# A nanobody against transcription elongation factor GreA

The surface covered by this nanobody consisted mostly of loops, mixing exposed hydrophobic side chains with charged ones. It belonged to transcription elongation factor GreA from the Patescibacteria group, of which the sequence may represent one domain. The structures and binding effects described here were computed estimates, plausible perhaps, but never measured.

Target sequence: MQVPIRKGGKYTNTPKDPYITQERYNALEAEIVSIKKRRPAVIEETQAHAAMGDFSENVEYQLAKRKLRGMNGAIERIEKELKNAIIIPKDAKTDQVRIGHTVDILFNGKEKTFTILGANEADPAKRIISHLSPIGESLLGKKVGETFDAQINDKIIPCEIVHINSYIKK

Starting nanobody: QVQLVESGGGLVQAGGSLRLSCAASRSGIRIPAMGWYRQAPGKQRELVADIFINGNTDYADSVKGRFTIARDNAKNTAYLQMNSLKPEDTAVYYCNALVRRGDSELLWGQGTQVTVSS

Modelled complex:
């Protein structure tokens, strides 16, 4: 039995997490403005190539159409993300772990540092984790000195909150 | 599937009280955090209160001392007692819950209108 082929779509891969930084919000606003400024010229390009009457063999027409579809899809995705956004505070109080904090923990006796952001901005290489990840979830609401057990590969690892800071100075 | 069932809300005069409830459609599941956000017309959705499974709470400064969040872990239900209501508390109040199933999933309720008249 063949597995049904799932249609690729920008929206099926977008995290449903509304939390984003002000920096991402501003970047998305700048991106959508840029797309909207360029879109009229791409429409004219597409129409010009369509008027030449040889659609099936016209590479420039096919590229222009694909570009326009990509622009329309990006606008729709960005508008939805901006509409649903919950901005992560830069200066949230550090009396307990919140989304938007950088947290130092003792992990099995070794210091580790994680920054907790929304799923859209997680980056494991920079130790930026989602508040939805198991370790991120376990950190939320905890206070300095509070201990907890992290479960990693069927092992229980003792952890302790050492320090809480804002994720970045702006 | 887990859904959040919200109740409470309505119209109240300034200085009055309301109590919101939010129940997960299933009992017996792990819900590390539950809480409320609110959204007034023309404003972004903002935190009102969170309560974690370990009993820790978090409140927005604007409601601290007036609102109290509590949870019944056996029923997977949270309650928001809102006292000394002000016209600026007028908003749609959305329950949310962080549900643990491997990675955690964030769920939102449909929203409950709270209107505080002067």
């Amino acid at each position: 039995m063949q597995v049904p082929i799932r249609k690729g779509g920008k929206y099926t891969n977008t995290p449903k997490d509304p939390y984003i930084t002000q920096e991402r919000y501003n970047a998305l606003e700048a991106e959508i403005v840029s797309i909207k400024k360029r879109r009229p010229a791409v429409i004219e390009e597409t129409q010009a190539h369509a008027a030449m009457g040889d659609f099936s063999e016209n590479v420039e027409y096919q590229l222009a159409k694909r570009k326009l579809r990509g622009m329309n899809g990006a606008i729709e995705r960005i508008e939805k993300e901006l509409k649903n956004a919950i901005i992560i505070p830069k200066d949230a109080k550090t009396d307990q772990v919140r989304i938007g904090h950088t947290v130092d923990i003792l992990f099995n006796g070794k210091e580790k540092t994680f920054t907790i952001l929304g799923a859209n901005e997680a980056d494991p290489a920079k130790r930026i984790i989602s508040h939805l990840s198991p370790i991120g979830e376990s950190l939320l609401g905890k206070k300095v000195g509070e201990t907890f057990d992290a479960q990693i590969n069927d092992k229980i690892i003792p952890c302790e909150i050492v320090h809480i800071n804002s994720y970045i100075k702006k | 599937q887990v859904q959040l069932v919200e109740s409470g809300g309505g119209l109240v005069q300034a200085g009055g009280s309301l109590r919101l409830s939010c129940a997960a459609s299933r009992s017996g599941i792990r819900i590390p955090a539950m809480g409320w956000y609110r959204q007034a017309p023309g404003k972004q959705r903002e935190l009102v209160a969170d309560i974690f499974i370990n009993g820790n709470t978090d409140y927005a400064d604007s409601v601290k001392g007036r609102f109290t969040i509590a949870r019944d872990n056996a029923k997977n239900t949270a309650y928001l007692q809102m006292n000394s209501l002000k016209p600026e508390d007028t908003a749609v109040y959305y329950c949310n819950a962080l549900v643990r199933r491997g990675d955690s999933e964030l769920l939102w309720g449909q929203g409950t209108q709270v209107t505080v008249s002067s």

Residues are numbered sequentially along each chain, without an antibody numbering scheme. Initially, the binder's framework and CDR3 loop covered target P18, Y19 and I86, CDR1 and CDR3 met target E137, and CDR2 lay along target Q96, R98, L140, G141 and E146. Each step made replacements in the binder and was compared with the reference, the best design up to that point.

1. Four replacements, A to Y at position 33, I to N at 53, D to G at 103 and S to G at 104, together ranked worse. In CDR3, S104 had touched target L132 and E137 and formed a backbone hydrogen bond with L132, while the other three residues made little or no contact. The variant could not be placed confidently. Adjacent glycines may have loosened the loop, but no single replacement could be blamed.

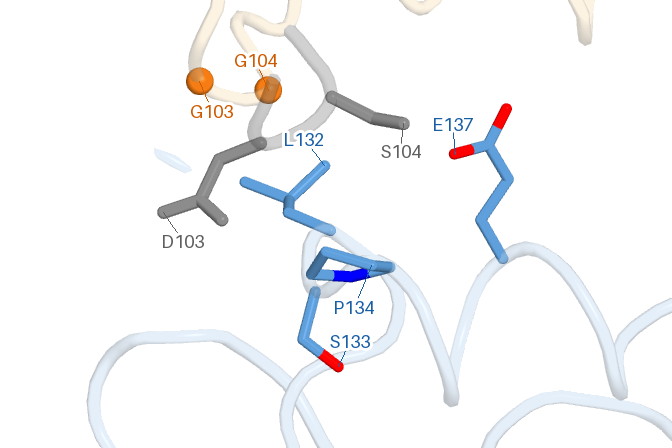
Positions 103 and 104, D and S replaced by G, near target L132, P134 and E137, with old side chains gray, new ones orange and target residues blue. Here and below, any dashes link polar atoms that lie close in one sampled model; the text goes by what most predictions agree on, which may be fewer bonds.

2. I to S at position 53, in CDR2, was predicted to strengthen binding. Neither residue touched the target consistently, so the contacts offered no explanation. The design with S53 became the reference.

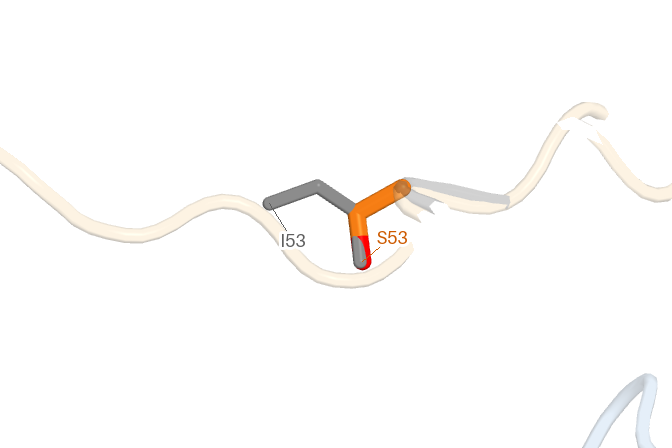
I to S at position 53, with the old binder superposed on the new pose and no target residue near enough to draw.

3. The combination of N to R at position 56, D to G at 58, L to G at 98 and E to M at 105 ranked far worse. Binder N56 had hydrogen-bonded to target G141 and E146, D58 had formed a salt bridge with target R98, and L98 had rested against target E137; E105 had no regular partner. With three contacting side chains changed at once, no reliable pose emerged.

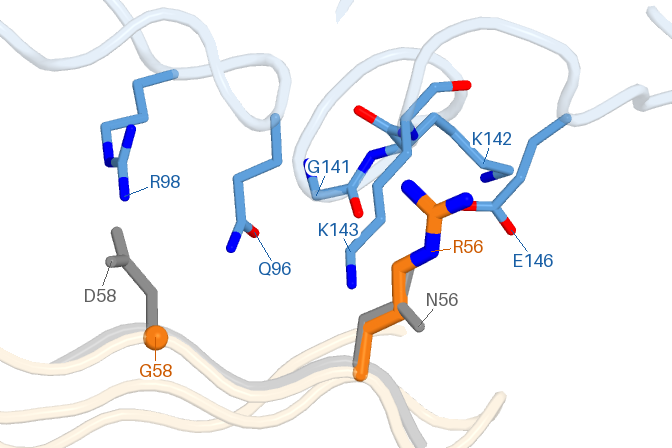
N to R at position 56 and D to G at 58, superposed on the earlier pose near target Q96, R98, G141 and E146.

4. Predicted binding weakened with N to L at position 56 alone, and the pose became uncertain. Leucine is similar in size to asparagine but cannot supply its hydrogen bonds to target E146 and the G141 backbone. This CDR2 site probably called for a compact polar group.

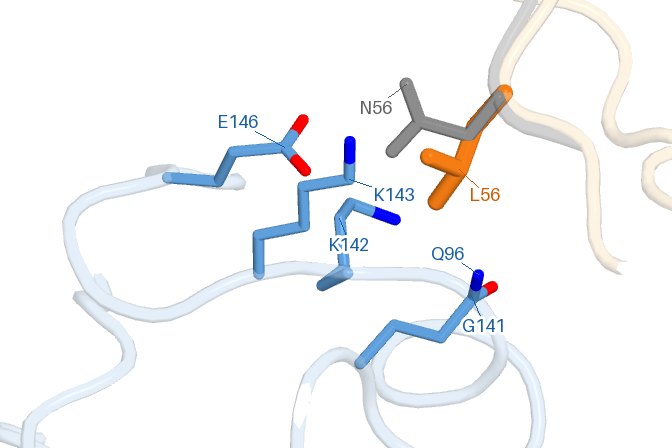
N to L at position 56, overlaid on the earlier pose beside target G141 and E146.

5. F to I at position 52 was predicted to weaken binding greatly, leaving no dependable pose. The CDR2 phenylalanine had lain against target L140 and G141. Glycine leaves its backbone exposed, and a flat ring presumably covered it better than a shorter, branched side chain could.

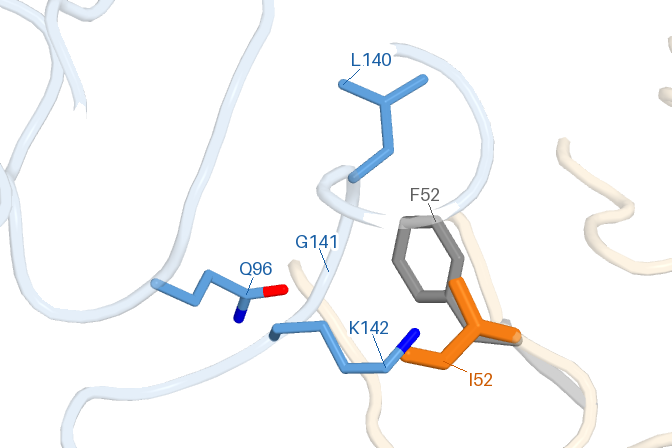
F to I at position 52, placed on the earlier pose next to target L140 and G141.

6. L to A at position 107, in CDR3, left the ranking about the same. Neither side chain engaged the target steadily, although the neighboring binder L106 gained a contact with target H131. The reference was retained.

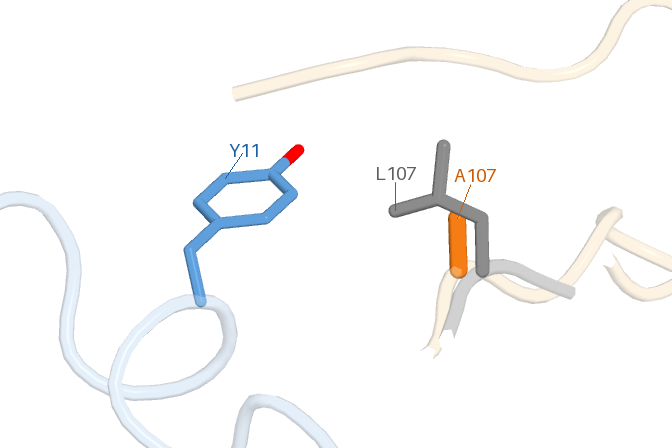
L to A at position 107, shown with target Y11.

7. With L to F at position 106, the design ranked far worse. This CDR3 leucine had nestled against target Y19, whereas the variant had no credible placement. Phenylalanine is also hydrophobic, so its larger, rigid shape was the likely difficulty.

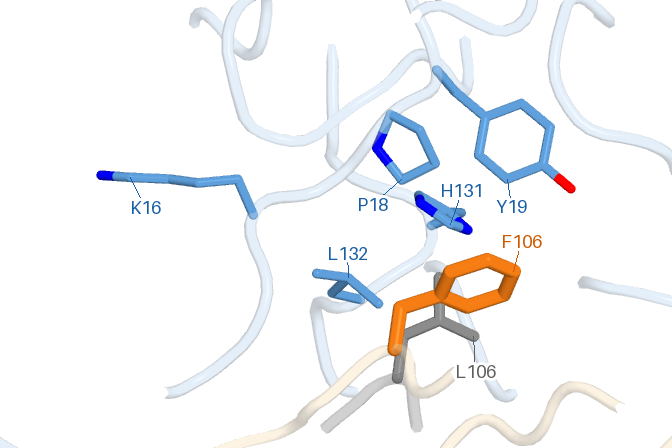
L to F at position 106, among target P18, Y19, H131 and L132.

8. D to E at position 58 sharply weakened predicted binding, and the complex could not be modelled with confidence. Aspartate had touched target Q96 and paired with target R98. Glutamate kept the charge but added a methylene group, perhaps carrying the carboxylate too far for this arrangement.

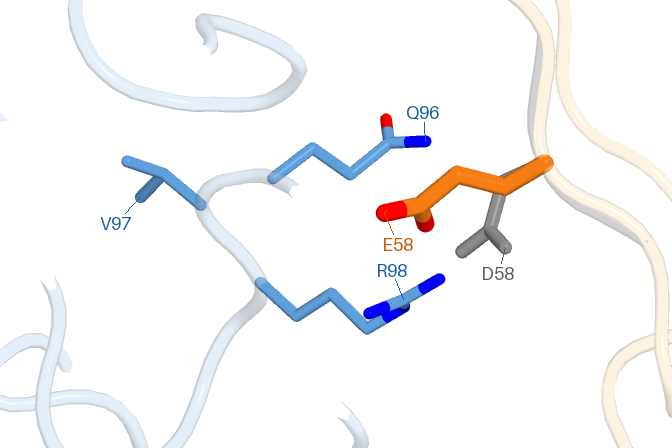
D to E at position 58, set on the earlier pose by target Q96 and R98.

9. L to K at position 98, in CDR3, ranked better. Leucine had touched target E137; lysine instead lay along target H131 and L132 and hydrogen-bonded to H131, a role suited to a long carbon chain with a polar tip. Binder R45 also gained a hydrogen bond to the backbone of target N84, and binder L106 reached target L132. K98 joined S53 in the reference.

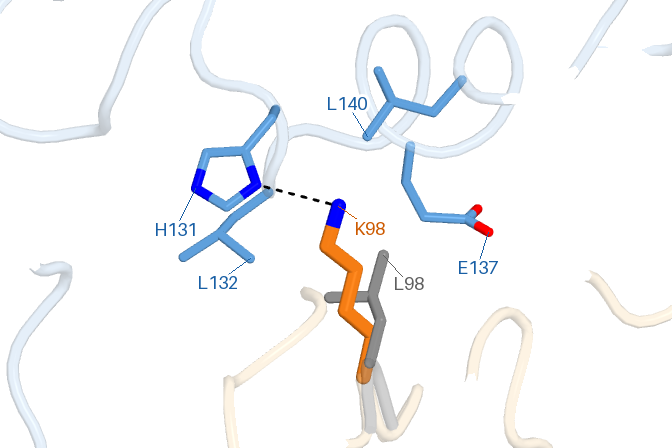
L to K at position 98, with target H131, L132 and E137.

10. K to N at position 98 was predicted to weaken binding substantially. The shorter asparagine lost the hydrogen bond to target H131 and only grazed target L132 and E137. The bond between binder R45 and target N84 also disappeared. In this setting, the reach of lysine appeared to matter.

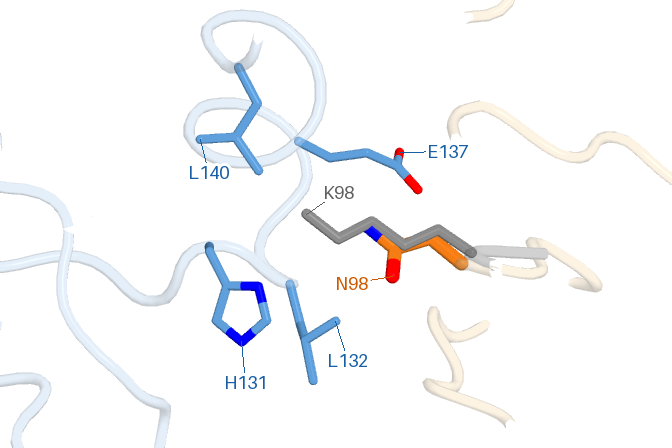
K to N at position 98, beside target H131, L132 and E137.

11. D to A at position 58 ranked far worse and yielded no trustworthy pose. Alanine could not keep the salt bridge to target R98, which suggested that this reference depended on a well-placed acid opposite the arginine.

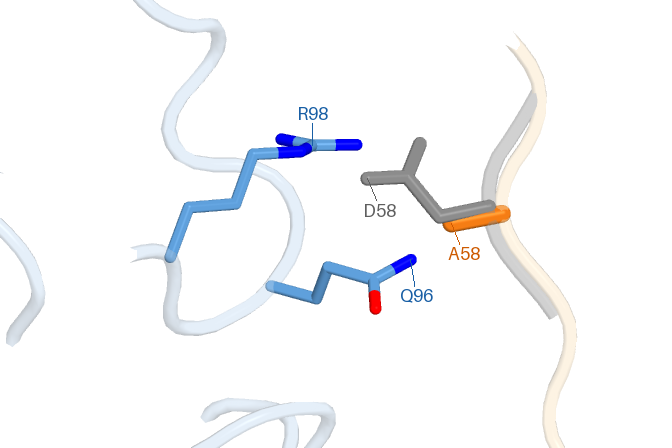
D to A at position 58, superposed on the earlier pose near target Q96 and R98.

12. A large predicted weakening of binding followed F to N at position 52. The pose was again unresolved. A small amide, like isoleucine before it, probably could not replace the broad ring over target L140 and G141.

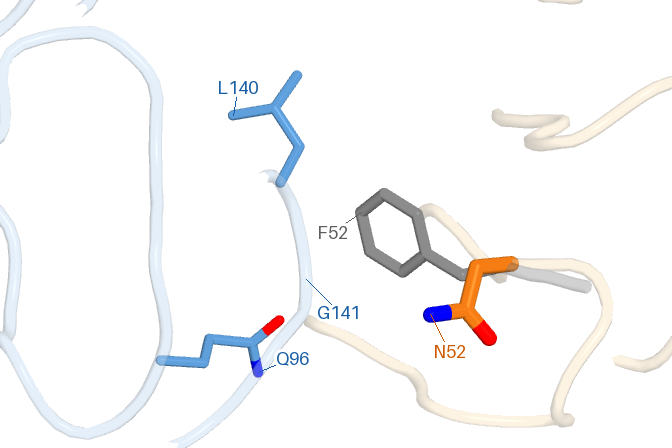
F to N at position 52, overlaid on the earlier pose by target L140 and G141.

13. Together, A to Y at position 33, D to A at 58, K to N at 98 and S to A at 104 ranked better, although the middle two had each ranked far worse alone. The pose shifted. Binder A58 only brushed target Q96 and R98, but binder D50 now formed a salt bridge with that arginine. Binder N98 gave up the lysine's bond to target H131 and, like A104, rested on target L132, while Y33 found no steady partner. New hydrogen bonds linked binder N96 to target Y19 and binder R100 to the target L132 backbone. These contacts may have compensated for the losses, but no replacement could be credited individually. All four entered the reference.

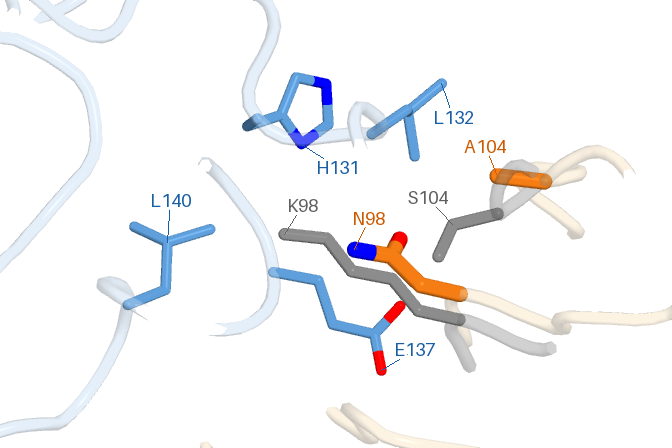
K to N at position 98 and S to A at 104, near target H131, L132 and E137.

14. D to W at position 50, in CDR2, was predicted to weaken binding severely. A bulky, neutral ring replaced the acid that now paired with target R98, and no confident placement remained. Lost charge, crowding or both could have been responsible.

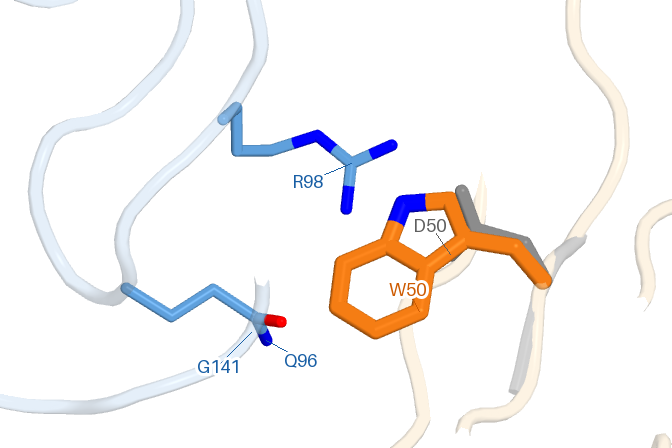
D to W at position 50, placed on the earlier pose near target Q96 and R98.

15. F to I at position 52, repeated in the new reference, ranked far worse and gave no reliable pose. The ring had stayed against target L140 and G141 through the shift, and its shape still seemed to be needed.

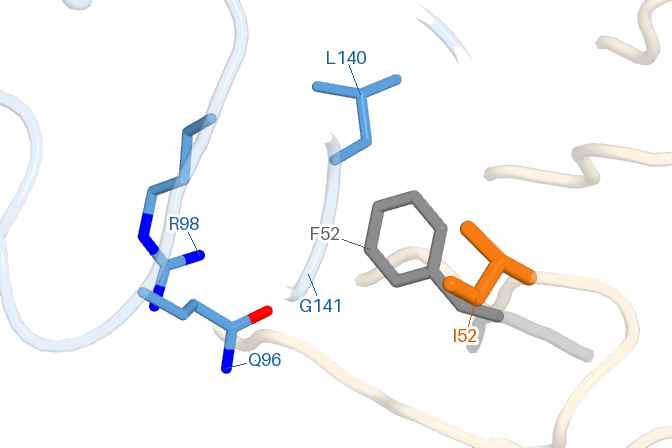
F to I at position 52, with target R98, L140 and G141.

16. A to K at position 58 markedly weakened predicted binding. Alanine had made only glancing contact with target Q96 and R98, and the lysine variant could not be positioned with confidence. A long, positive side chain may have crowded the site or repelled the arginine.

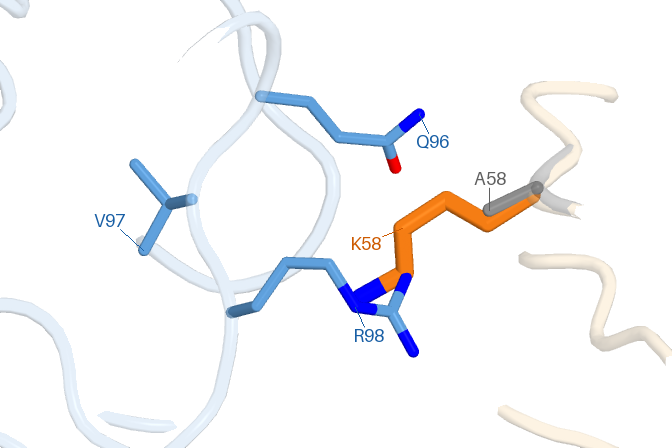
A to K at position 58, set on the earlier pose beside target Q96 and R98.

17. The design with L to G at position 106 ranked far worse and lacked a convincing pose. Leucine had spanned target Y19 and L132, and glycine removed that packing while making the backbone more flexible. Taken with step 7, this suggested a preference for a medium-sized hydrophobic side chain.

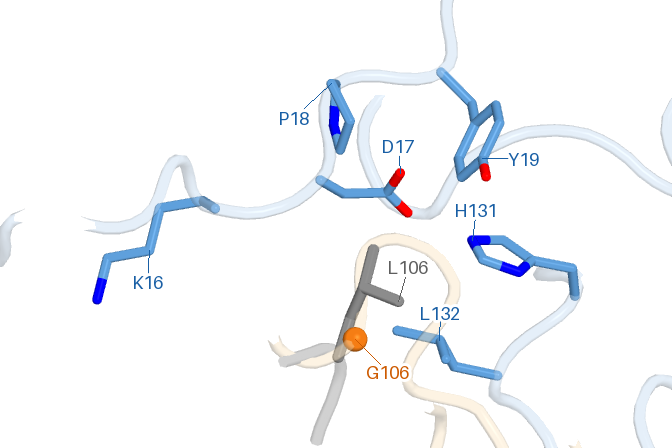
L to G at position 106, superposed on the earlier pose near target Y19 and L132.

18. S to I at position 53, A to D at 58, N to Y at 98 and A to L at 104 together left predicted binding essentially unchanged. The pose, however, was different. Binder Y98 and L104 occupied positions that had met target L132, but now Y98 touched target V33 and K36, and L104 touched target I32. Binder I53 met target N26, and D58 had no steady partner. The similar rank thus said little about their fit at the earlier site, and the reference stood.

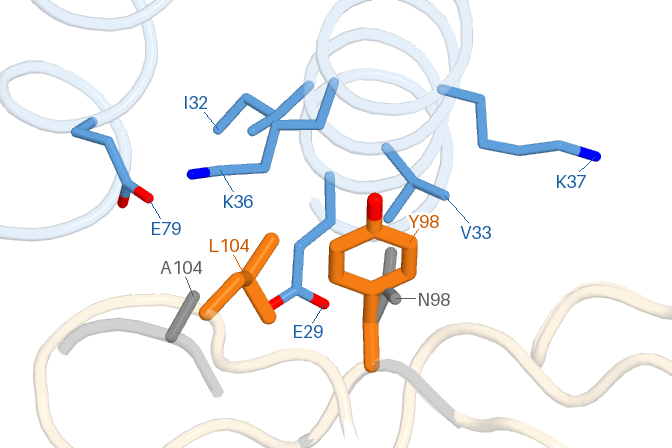
N to Y at position 98 and A to L at 104, near target I32, V33 and K36, with the old binder superposed on the new pose.

The best design came from step 13 and differed from the start by Y33, S53, A58, N98 and A104. It ranked far better than the starting nanobody, with a predicted interface of moderate confidence.

Final nanobody: QVQLVESGGGLVQAGGSLRLSCAASRSGIRIPYMGWYRQAPGKQRELVADIFSNGNTAYADSVKGRFTIARDNAKNTAYLQMNSLKPEDTAVYYCNANVRRGDAELLWGQGTQVTVSS

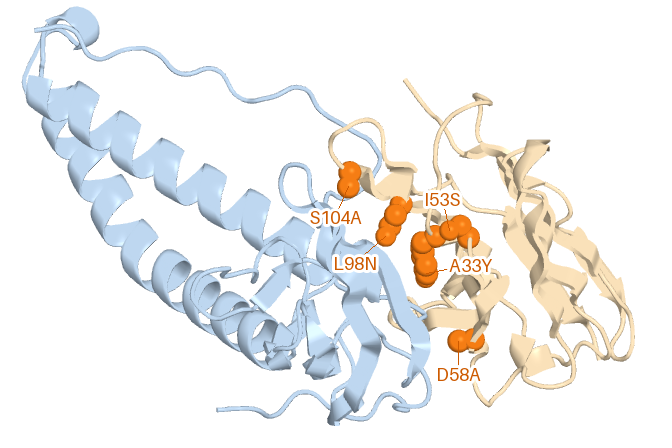
The final complex, with the target pale blue, the binder pale orange and side chains that differ from the start as orange spheres.

For this target, the predictions favored a flat aromatic ring at binder position 52 over target L140 and G141, a hydrogen-bonding amide at 56 facing target G141 and E146, and leucine at 106 between target Y19 and L132. Target R98 was best met by an aspartate, supplied from binder position 58 or, after the shift, from 50. The choice at binder position 98 depended on context: lysine reached target H131 in the earlier pose, while asparagine accompanied A104 on target L132 in the later one.

Other contacts in the final model were never tested by replacement. Binder Y37, R45 and W108 covered target I86, Y37 and N96 hydrogen-bonded to target Y19, R30 and R100 paired with target E137, and D61 paired with target K93. The predictions argued against giving up the ring at binder position 52, placing leucine at 56, enlarging or removing the side chain at 106, and putting tryptophan at 50 or glutamate or lysine at 58.